# Fitting a nanobody to a methyltransferase domain

Our target is a methyltransferase domain-containing protein from Actinomycetes. The site we care about is a largely hydrophobic helix and the strands beside it, which mix nonpolar and charged side chains.

Here is the target: MSEPQRDAQEFWDEFYDGDDRIWSGWVNVHLALIAAGLAPGRALDLGCGEGADAIWLAEKGWQVLAVDVSANALDRARAAARQREVLPHIHFERHDLSDSFPAGRFDLVSAQFLHSPARLERDTVLRRAAEAVAAGGLLLIVDHGAAPPWAGEQAHAHHFAAAEEVLAGLRLDHARWERLRVGTAERDAVGPDGQTATLTDNVILLRRTPNGDVQAAS

And here is our starting binder, a nanobody: QVQLQESGGGLVQAGGSLRLSCTTSGFLSGRSAISWFRQAPGEEREFVGAILLAGGVRDYADSVKGRFTISRDNAKNTFYLQMNSLKTEDTAVYYCAKGTGRGLVVYRPPMDYWGQGTQVTVSS

Structure prediction before any mutation:
């Protein structure tokens, strides 16, 4: 039986029953799982890197503002978006998010593994991310919950805050925010040298109540 | 029609290990979650963990993280709950269940189908 070698392929084939592009191999799995169930709108991708998430969202019909501190990463992201014929749907901006933050309100704000070897005022940035969510919109924060087995001693911050700790640091008004998911999830991953391991992700998914922005504006 | 059958329950000493199996019959889609729940006498049924077929994402209750692991066999019709470092408070009837993700309810969707349960008893 060749089923062991077909499990990953059959897994993806089974997923095709709704959308054959959900698993491009570049997009973060939690973003793909969540966004596949949404009508497209405006998205903010914080720390977009070379653009995998932003491009995937644009291919699904989103209008994306994608930001990163690295001009080199943004140049590569623009080239990739052009090649995938979605560049008109993505606006790329350079921001050091500790110093500046893009304008606008968004139906989805996504922060995927938003960390930096340089200074990052993470709590402040994530509070600004919450403020950028439109009424009825979503905030998705995904972080490492533990160091991968292949990481060096300094690869990530030594303290991996729990999802509840990160959420508490946002200091949100719980009457204006619905908790859709706050916790960990595990996934299998392959490291840079072909190592396999189970990784732990911290996932925070929140919805801003539809009436919150109306109340806040007055 | 989906049918689920648990097996592998029994008596085990605290600190020991046990592996439960959930054999499925019927179609499973990529939006399916296979979940384990447990119910101790006099208590409500409680979530233990789930595997989402899309992406192989696994989710666990805090009370079992690091001790329990969900996996799927290569034949795709059997799911396992590996329970290590068992405690007396893990004593319960364990159920496997199947649900389908809808909209934003993906990680712990409502369960559409349930197995009959298998007893796990952890003695001190």
């Amino acid at each position: 039986m060749s089923e062991p070698q077909r499990d990953a392929q059959e897994f993806w084939d089974e997923f095709y029953d709704g959308d054959d592009r959900i698993w491009s191999g570049w997009v973060n799995v939690h973003l793909a799982l969540i966004a596949a169930g949404l009508a497209p709108g405006r998205a903010l991708d914080l720390g977009c890197g070379e653009g995998a998430d932003a491009i995937w969202l644009a291919e699904k019909g989103w209008q994306v503002l994608a930001v990163d501190v690295s001009a080199n990463a943004l140049d590569r992201a623009r080239a990739a978006a052009r090649q995938r014929e979605v560049l008109p749907h993505i606006h790329f901006e350079r921001h050091d998010l500790s110093d500046s933050f893009p304008a606008g309100r968004f139906d989805l704000v996504s922060a995927q593994f938003l960390h930096s070897p340089a200074r990052l005022e993470r709590d402040t940035v994530l509070r600004r991310a919450a403020e950028a969510v439109a009424a009825g919109g979503l905030l998705l924060i995904v972080d490492h919950g533990a160091a991968p087995p292949w990481a060096g001693e300094q690869a990530h911050a030594h303290h991996f805050a729990a999802a509840e700790e990160v959420l508490a640091g946002l200091r949100l008004d719980h009457a204006r925010w619905e908790r859709l998911r706050v916790g960990t999830a595990e996934r299998d991953a392959v490291g840079p040298d072909g190592q396999t391991a189970t990784l732990t992700d911290n996932v925070i998914l929140l919805r801003r109540t539809p009436n919150g922005d109306v109340q806040a504006a007055s | 029609q989906v049918q689920l059958q648990e097996s592998g329950g029994g008596l085990v000493q605290a600190g020991g290990s046990l592996r439960l199996s959930c054999t499925t019959s019927g179609f499973l889609s990529g939006r399916s979650a296979i979940s384990w729940f447990r119910q101790a006498p006099g208590e409500e049924r409680e979530f233990v963990g789930a595997i989402l077929l899309a992406g192989g994402v696994r989710d666990y209750a805090d009370s079992v993280k690091g001790r329990f692991t969900i996996s799927r066999d290569n034949a795709k019709n059997t799911f396992y709950l590996q329970m290590n470092s068992l405690k007396t408070e893990d004593t319960a009837v364990y159920y496997c269940a199947k649900g389908t993700g809808r909209g934003l309810v993906v990680y712990r969707p409502p369960m559409d189908y349930w197995g009959q349960g298998t007893q796990v008893t952890v003695s001190s």

We number each chain sequentially, without an antibody scheme. On the target, the helical part of the site runs from Val29 to Ala36, and the strands supply the charges of Arg181, Glu186 and Asp188. Every structure and binding effect here is computed, not measured.

## Trial 1: Val57Ile

We begin in the binder's CDR2 with Val57Ile, where the valine rests against the target's Val29 and His30. Here's what the mutation does to this binder: it leaves predicted affinity about the same. Isoleucine touches the same two residues, so its extra carbon seems to find little to do. We keep the starting design.

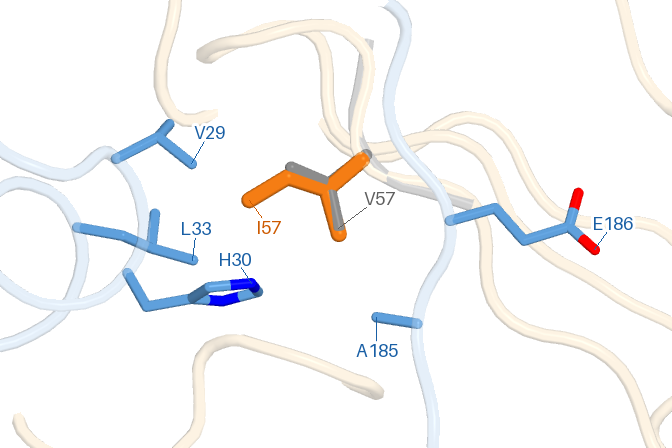
Val57Ile, with the old side chain in gray, the new one in orange, and target residues including Val29, His30 and Leu33 in blue. In every panel, a dashed line is a polar contact in that particular model; the text counts only contacts that most of the models share.

## Trial 2: Val106Thr

Now we try Val106Thr in CDR3, where the valine lies against the target's Leu33. The mutation is predicted to render the binder far less potent at binding. We get no reliable pose to inspect, but threonine is nearly valine's shape with a hydroxyl replacing a methyl, so the likely cost is a polar group on a greasy surface.

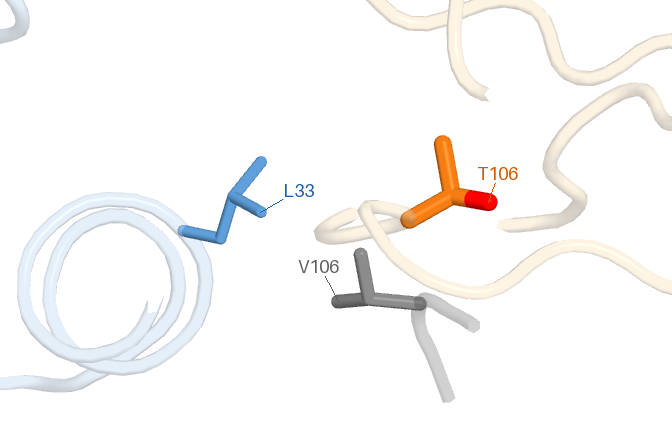
Val106Thr, laid onto the earlier design's pose beside target Leu33.

## Trial 3: Gly103Ala/Leu104Phe/Tyr107Phe

Staying in CDR3, we make Gly103Ala/Leu104Phe/Tyr107Phe. Gly103 grazes target Gly37, and Leu104 sits among target Leu38, Leu138 and Leu180. Tyr107 leans on target His30 and Arg181 and hydrogen-bonds to the histidine.

Following these mutations, the target is expected to be bound far worse than by the best design so far. The binder's placement is uncertain. Crowding at 103 or 104 could be responsible, as could the missing tyrosine hydroxyl, and we cannot separate them.

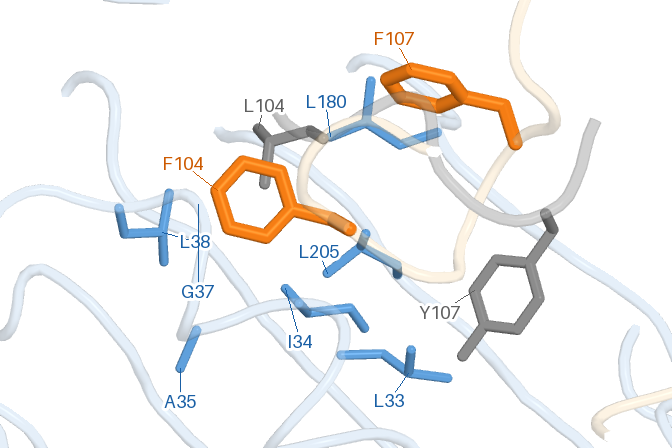
Leu104Phe and Tyr107Phe, overlaid on the earlier pose with target Leu33, Ile34, Leu38, Leu180 and Leu205.

## Trial 4: Leu52Tyr/Gly55Glu/Val57Ile

Back in CDR2, we have Leu52Tyr/Gly55Glu/Val57Ile. Leu52 only just reaches target Leu33, Gly55 brushes target Trp23 and Val29, and Val57 meets target Val29 and His30. With these mutations applied, predicted binding is greatly enhanced, and we carry all three forward.

Each new side chain presses on target Leu33, while Glu55 also meets Val29 and Ile57 keeps both old partners. The pose shifts too: binder Leu104 trades target Leu38 for Arg207, and binder Tyr107 trades its packing against His30 for Leu33 and Leu205. Fuller coverage of the helix probably explains the gain. Remember that Val57Ile alone was neutral, so the improvement apparently needs at least one of its companions.

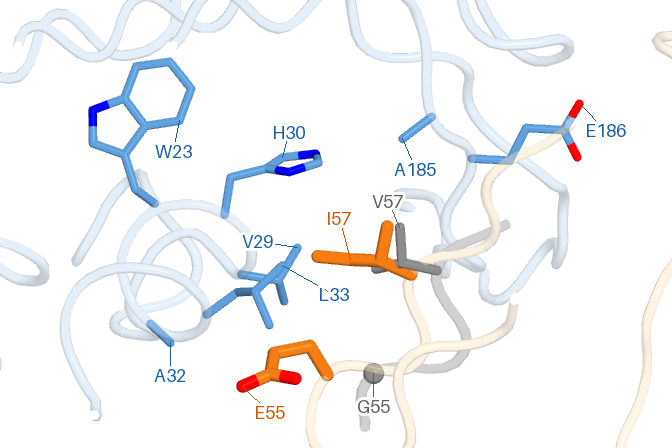
Gly55Glu and Val57Ile, with target Trp23, Val29, His30, Ala32 and Leu33.

## Trial 5: Ile57Tyr

Next, Ile57Tyr replaces the isoleucine that touches target Val29, His30 and Leu33. Here's what that does: it sharply lowers predicted affinity. No dependable pose emerges. A spot that accepts valine or isoleucine may simply lack room for an aromatic ring.

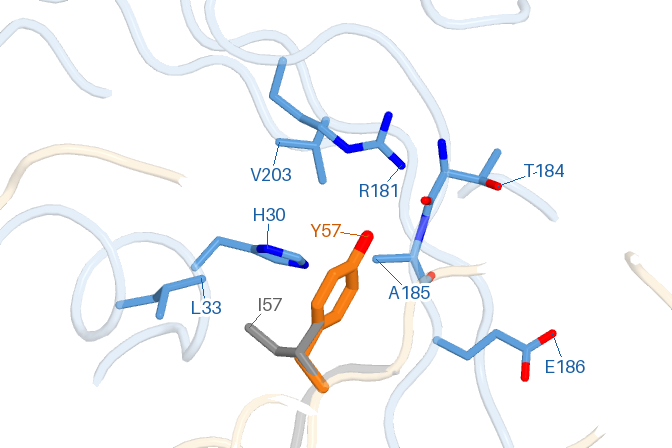
Ile57Tyr, placed on the earlier pose among target His30, Leu33, Arg181, Glu186 and Val203.

## Trial 6: Arg31Ser

Arg31Ser takes us to CDR1, where the arginine makes only glancing contact with target Gly37. In the prediction, this renders the nanobody a far less potent binder, with no clear docking position. That faint contact doesn't explain so large a loss. Perhaps arginine's length or charge supports the binding loops.

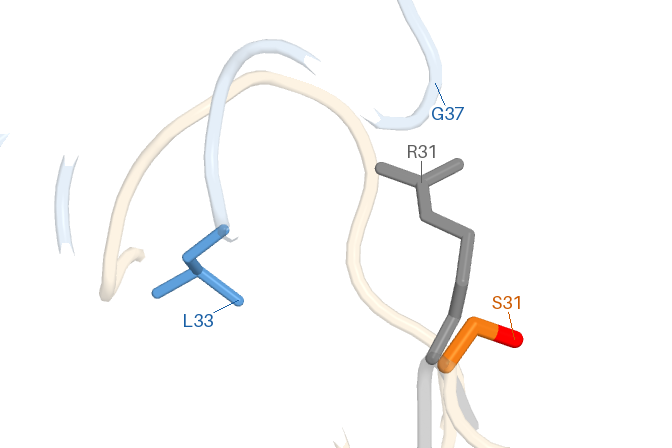
Arg31Ser, superimposed on the earlier pose near target Leu33 and Gly37.

## Trial 7: Tyr52Arg

What about Tyr52Arg, where the CDR2 tyrosine lies against target Leu33? Following this mutation, the target is predicted to be bound far more weakly than by the best design so far. We cannot trust the new contacts, but a flexible, charged side chain is plausibly a poor substitute for a ring covering a leucine.

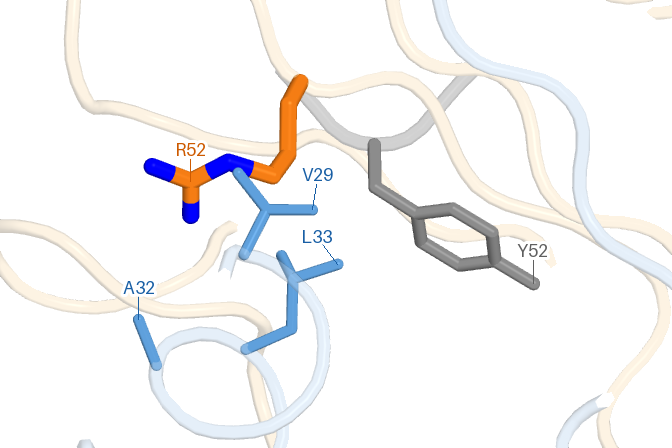
Tyr52Arg, with target Val29, Ala32 and Leu33.

## Trial 8: Arg58Lys

Arg58Lys exchanges one positive residue for another in CDR2. The arginine forms a salt bridge with target Asp188, and its backbone hydrogen-bonds to that of target Glu186. With the mutation applied, computed binding is greatly reduced, and the pose is unresolved. Charge alone seems insufficient: lysine is shorter and lacks the flat guanidinium group that pairs so well with a carboxylate.

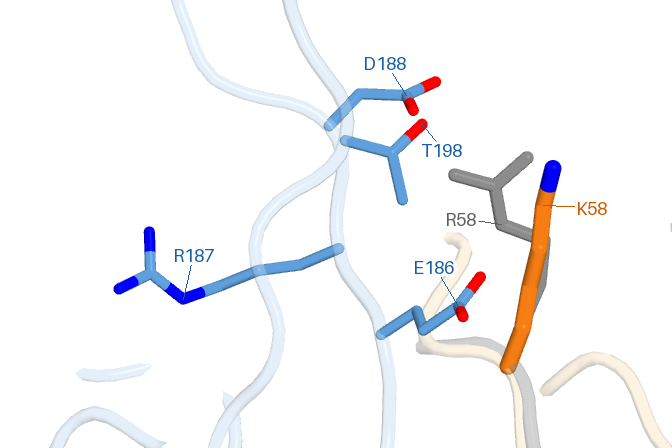
Arg58Lys, laid onto the earlier pose with target Glu186, Arg187, Asp188 and Thr198.

## Trial 9: Arg31Asn/Ile57Leu/Tyr107Trp

Arg31Asn/Ile57Leu/Tyr107Trp changes all three CDRs. Arg31 skims target Gly37, and Ile57 touches target Val29, His30 and Leu33. Tyr107 hydrogen-bonds to target His30 and nestles against Leu33, Ile34, Arg181 and Leu205.

Here's what the combination does: it lowers modelled affinity a great deal, leaving no convincing pose. Tryptophan may be too bulky, leucine branches differently, and asparagine lacks arginine's reach. Any of these could contribute.

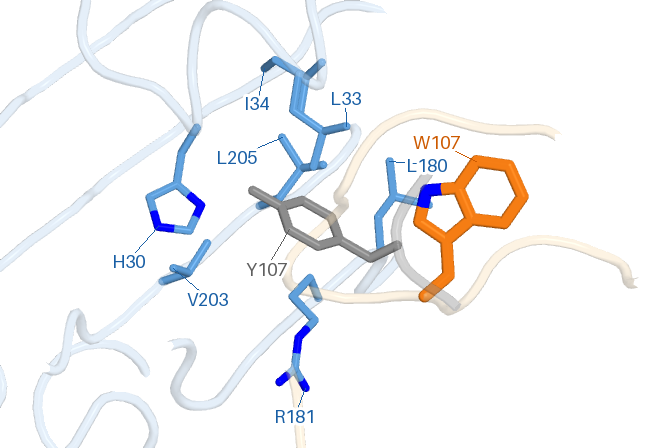
Tyr107Trp, overlaid on the earlier pose with target His30, Leu33, Ile34, Arg181 and Leu205.

## Trial 10: Ile57Met/Asp59Ser/Val106Ala

Now consider Ile57Met/Asp59Ser/Val106Ala. Ile57 has the helix contacts we just saw, its CDR2 neighbor Asp59 forms a salt bridge with target Arg181, and Val106 rests on target Leu33 and Ile34.

Together, these are expected to make the binder far less potent at binding. Without a trustworthy pose we can only reason from chemistry: serine gives up a charge, alanine gives up nonpolar surface, and methionine adds flexibility. We cannot say which matters most.

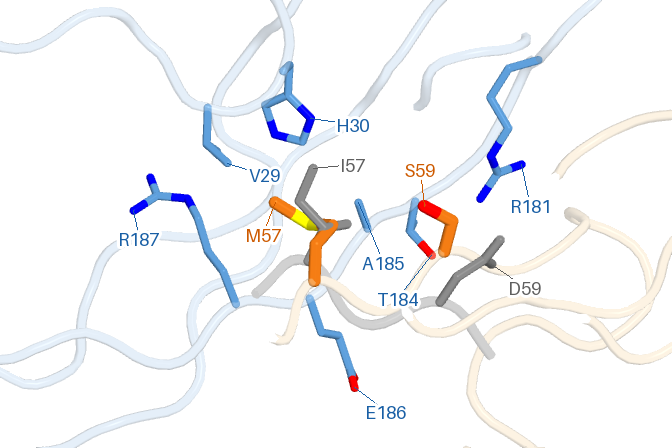
Ile57Met and Asp59Ser, with target Val29, His30, Arg181, Thr184 and Glu186.

## Trial 11: Gly101Val

Gly101Val adds a side chain at a CDR3 position that has no consistent contact with the target. Following this mutation, the target is predicted to be bound better than by the best design so far, so we keep it.

The valine itself merely brushes target Leu33, but binder Arg31 now hydrogen-bonds to that leucine's backbone. The benefit may therefore be indirect, with the loss of a flexible glycine steadying the loop and its neighbors.

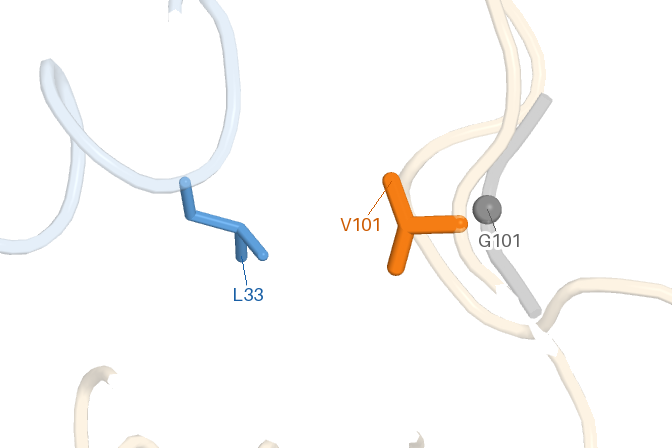
Gly101Val beside target Leu33.

## Trial 12: Arg31Asn

We now try Arg31Asn alone, replacing the arginine that bonds to the backbone of target Leu33. With it applied, predicted binding is reduced. Asparagine makes no lasting target contact, probably because it is too short, which also fits the serine result. Elsewhere, binder Lys65 ends up near target Arg181, where the like charges may repel. Arg31 stays.

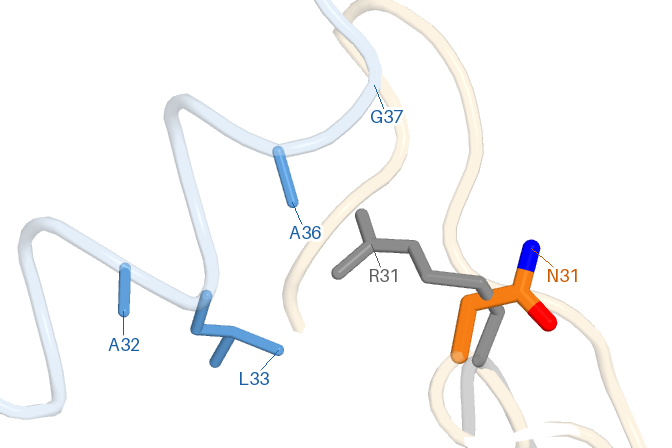
Arg31Asn, with target Ala32, Leu33, Ala36 and Gly37.

## Trial 13: Val106Ile

Val106Ile adds one carbon to the CDR3 valine resting on target Leu33 and Ile34. Here's what it does to this binder: it raises predicted affinity, and we carry it forward.

Isoleucine has the same partners, and binder Tyr107 even loses a contact with target Val203, so the contacts alone don't explain the gain. A snugger hydrophobic fit is a reasonable guess, consistent with the poor showing of threonine and of the combination containing alanine.

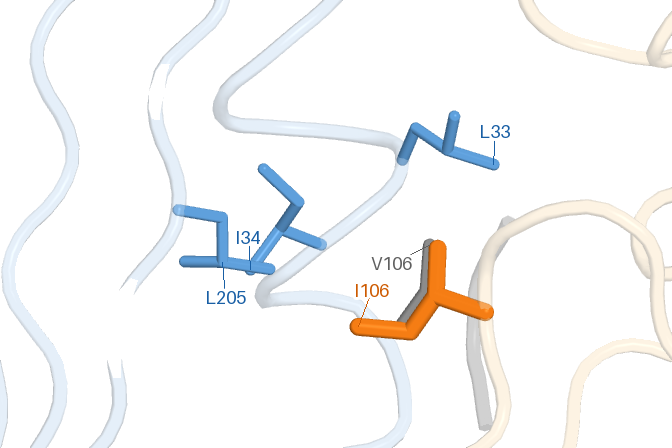
Val106Ile, with target Leu33, Ile34 and Leu205.

## Trial 14: Arg31Tyr/Asp59Lys/Tyr107Val

Take Arg31Tyr/Asp59Lys/Tyr107Val. Arg31 bonds to the backbone of target Leu33, Asp59 pairs with target Arg181, and Tyr107 lies against target Leu33, Ile34 and Arg181.

These mutations render the binder far less potent in predicted binding, and no credible pose remains. Lysine would face a like charge, valine would fill less space than the ring, and tyrosine at 31 might miss the backbone bond. Their separate effects are unknown.

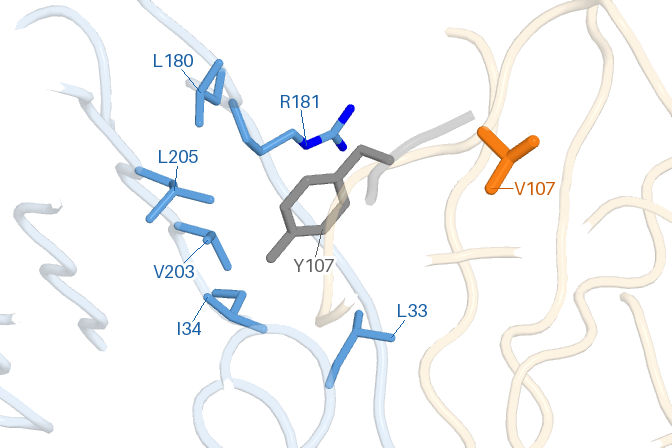
Tyr107Val, placed on the earlier pose with target Leu33, Ile34, Arg181, Val203 and Leu205.

## What this target wants from a binder

The best design overall comes from trial 13. It carries Leu52Tyr/Gly55Glu/Val57Ile/Gly101Val/Val106Ile, has a confidently modelled interface, and is predicted to bind far better than the start.

Here is its sequence: QVQLQESGGGLVQAGGSLRLSCTTSGFLSGRSAISWFRQAPGEEREFVGAIYLAEGIRDYADSVKGRFTISRDNAKNTFYLQMNSLKTEDTAVYYCAKGTVRGLVIYRPPMDYWGQGTQVTVSS

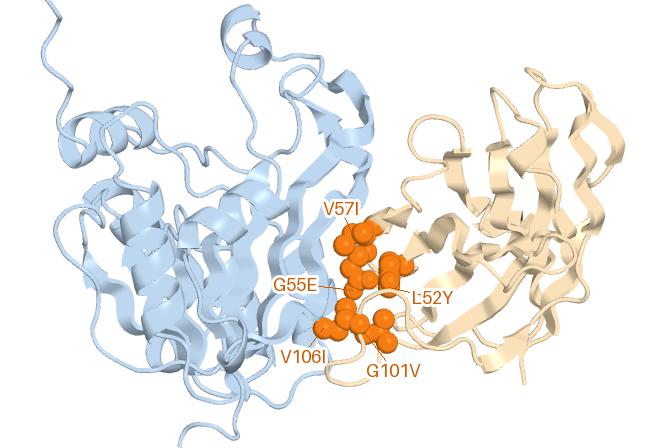
The final complex, with the target in pale blue, the binder in pale orange, and side chains that differ from the start as orange spheres.

So what do the predictions favor? First, they favor close coverage of the target helix around Leu33. CDR2 supplies a ring at Tyr52, the side chain of Glu55 and a compact, branched Ile57, while CDR3's Ile106 and Tyr107 also cover target Ile34. The binder's long Arg31 reaches the helix backbone, apparently helped by Val101.

Second, they favor keeping the contacts with the strands. Binder Arg58 pairs with target Asp188, binder Asp59 pairs with target Arg181, and binder Leu104 meets target Leu138, Leu180 and Arg207. The framework's Tyr60 and Lys65 contact target Glu186 and Thr184 respectively, though no trial tests them.

Finally, the predictions argue against a polar side chain at binder position 106, a bulky ring at 57, arginine at 52, short side chains at 31, and even lysine at 58. Changes at 59, 103, 104 and 107 also fare badly, but only ever appear in combinations, so we should hold those warnings more loosely.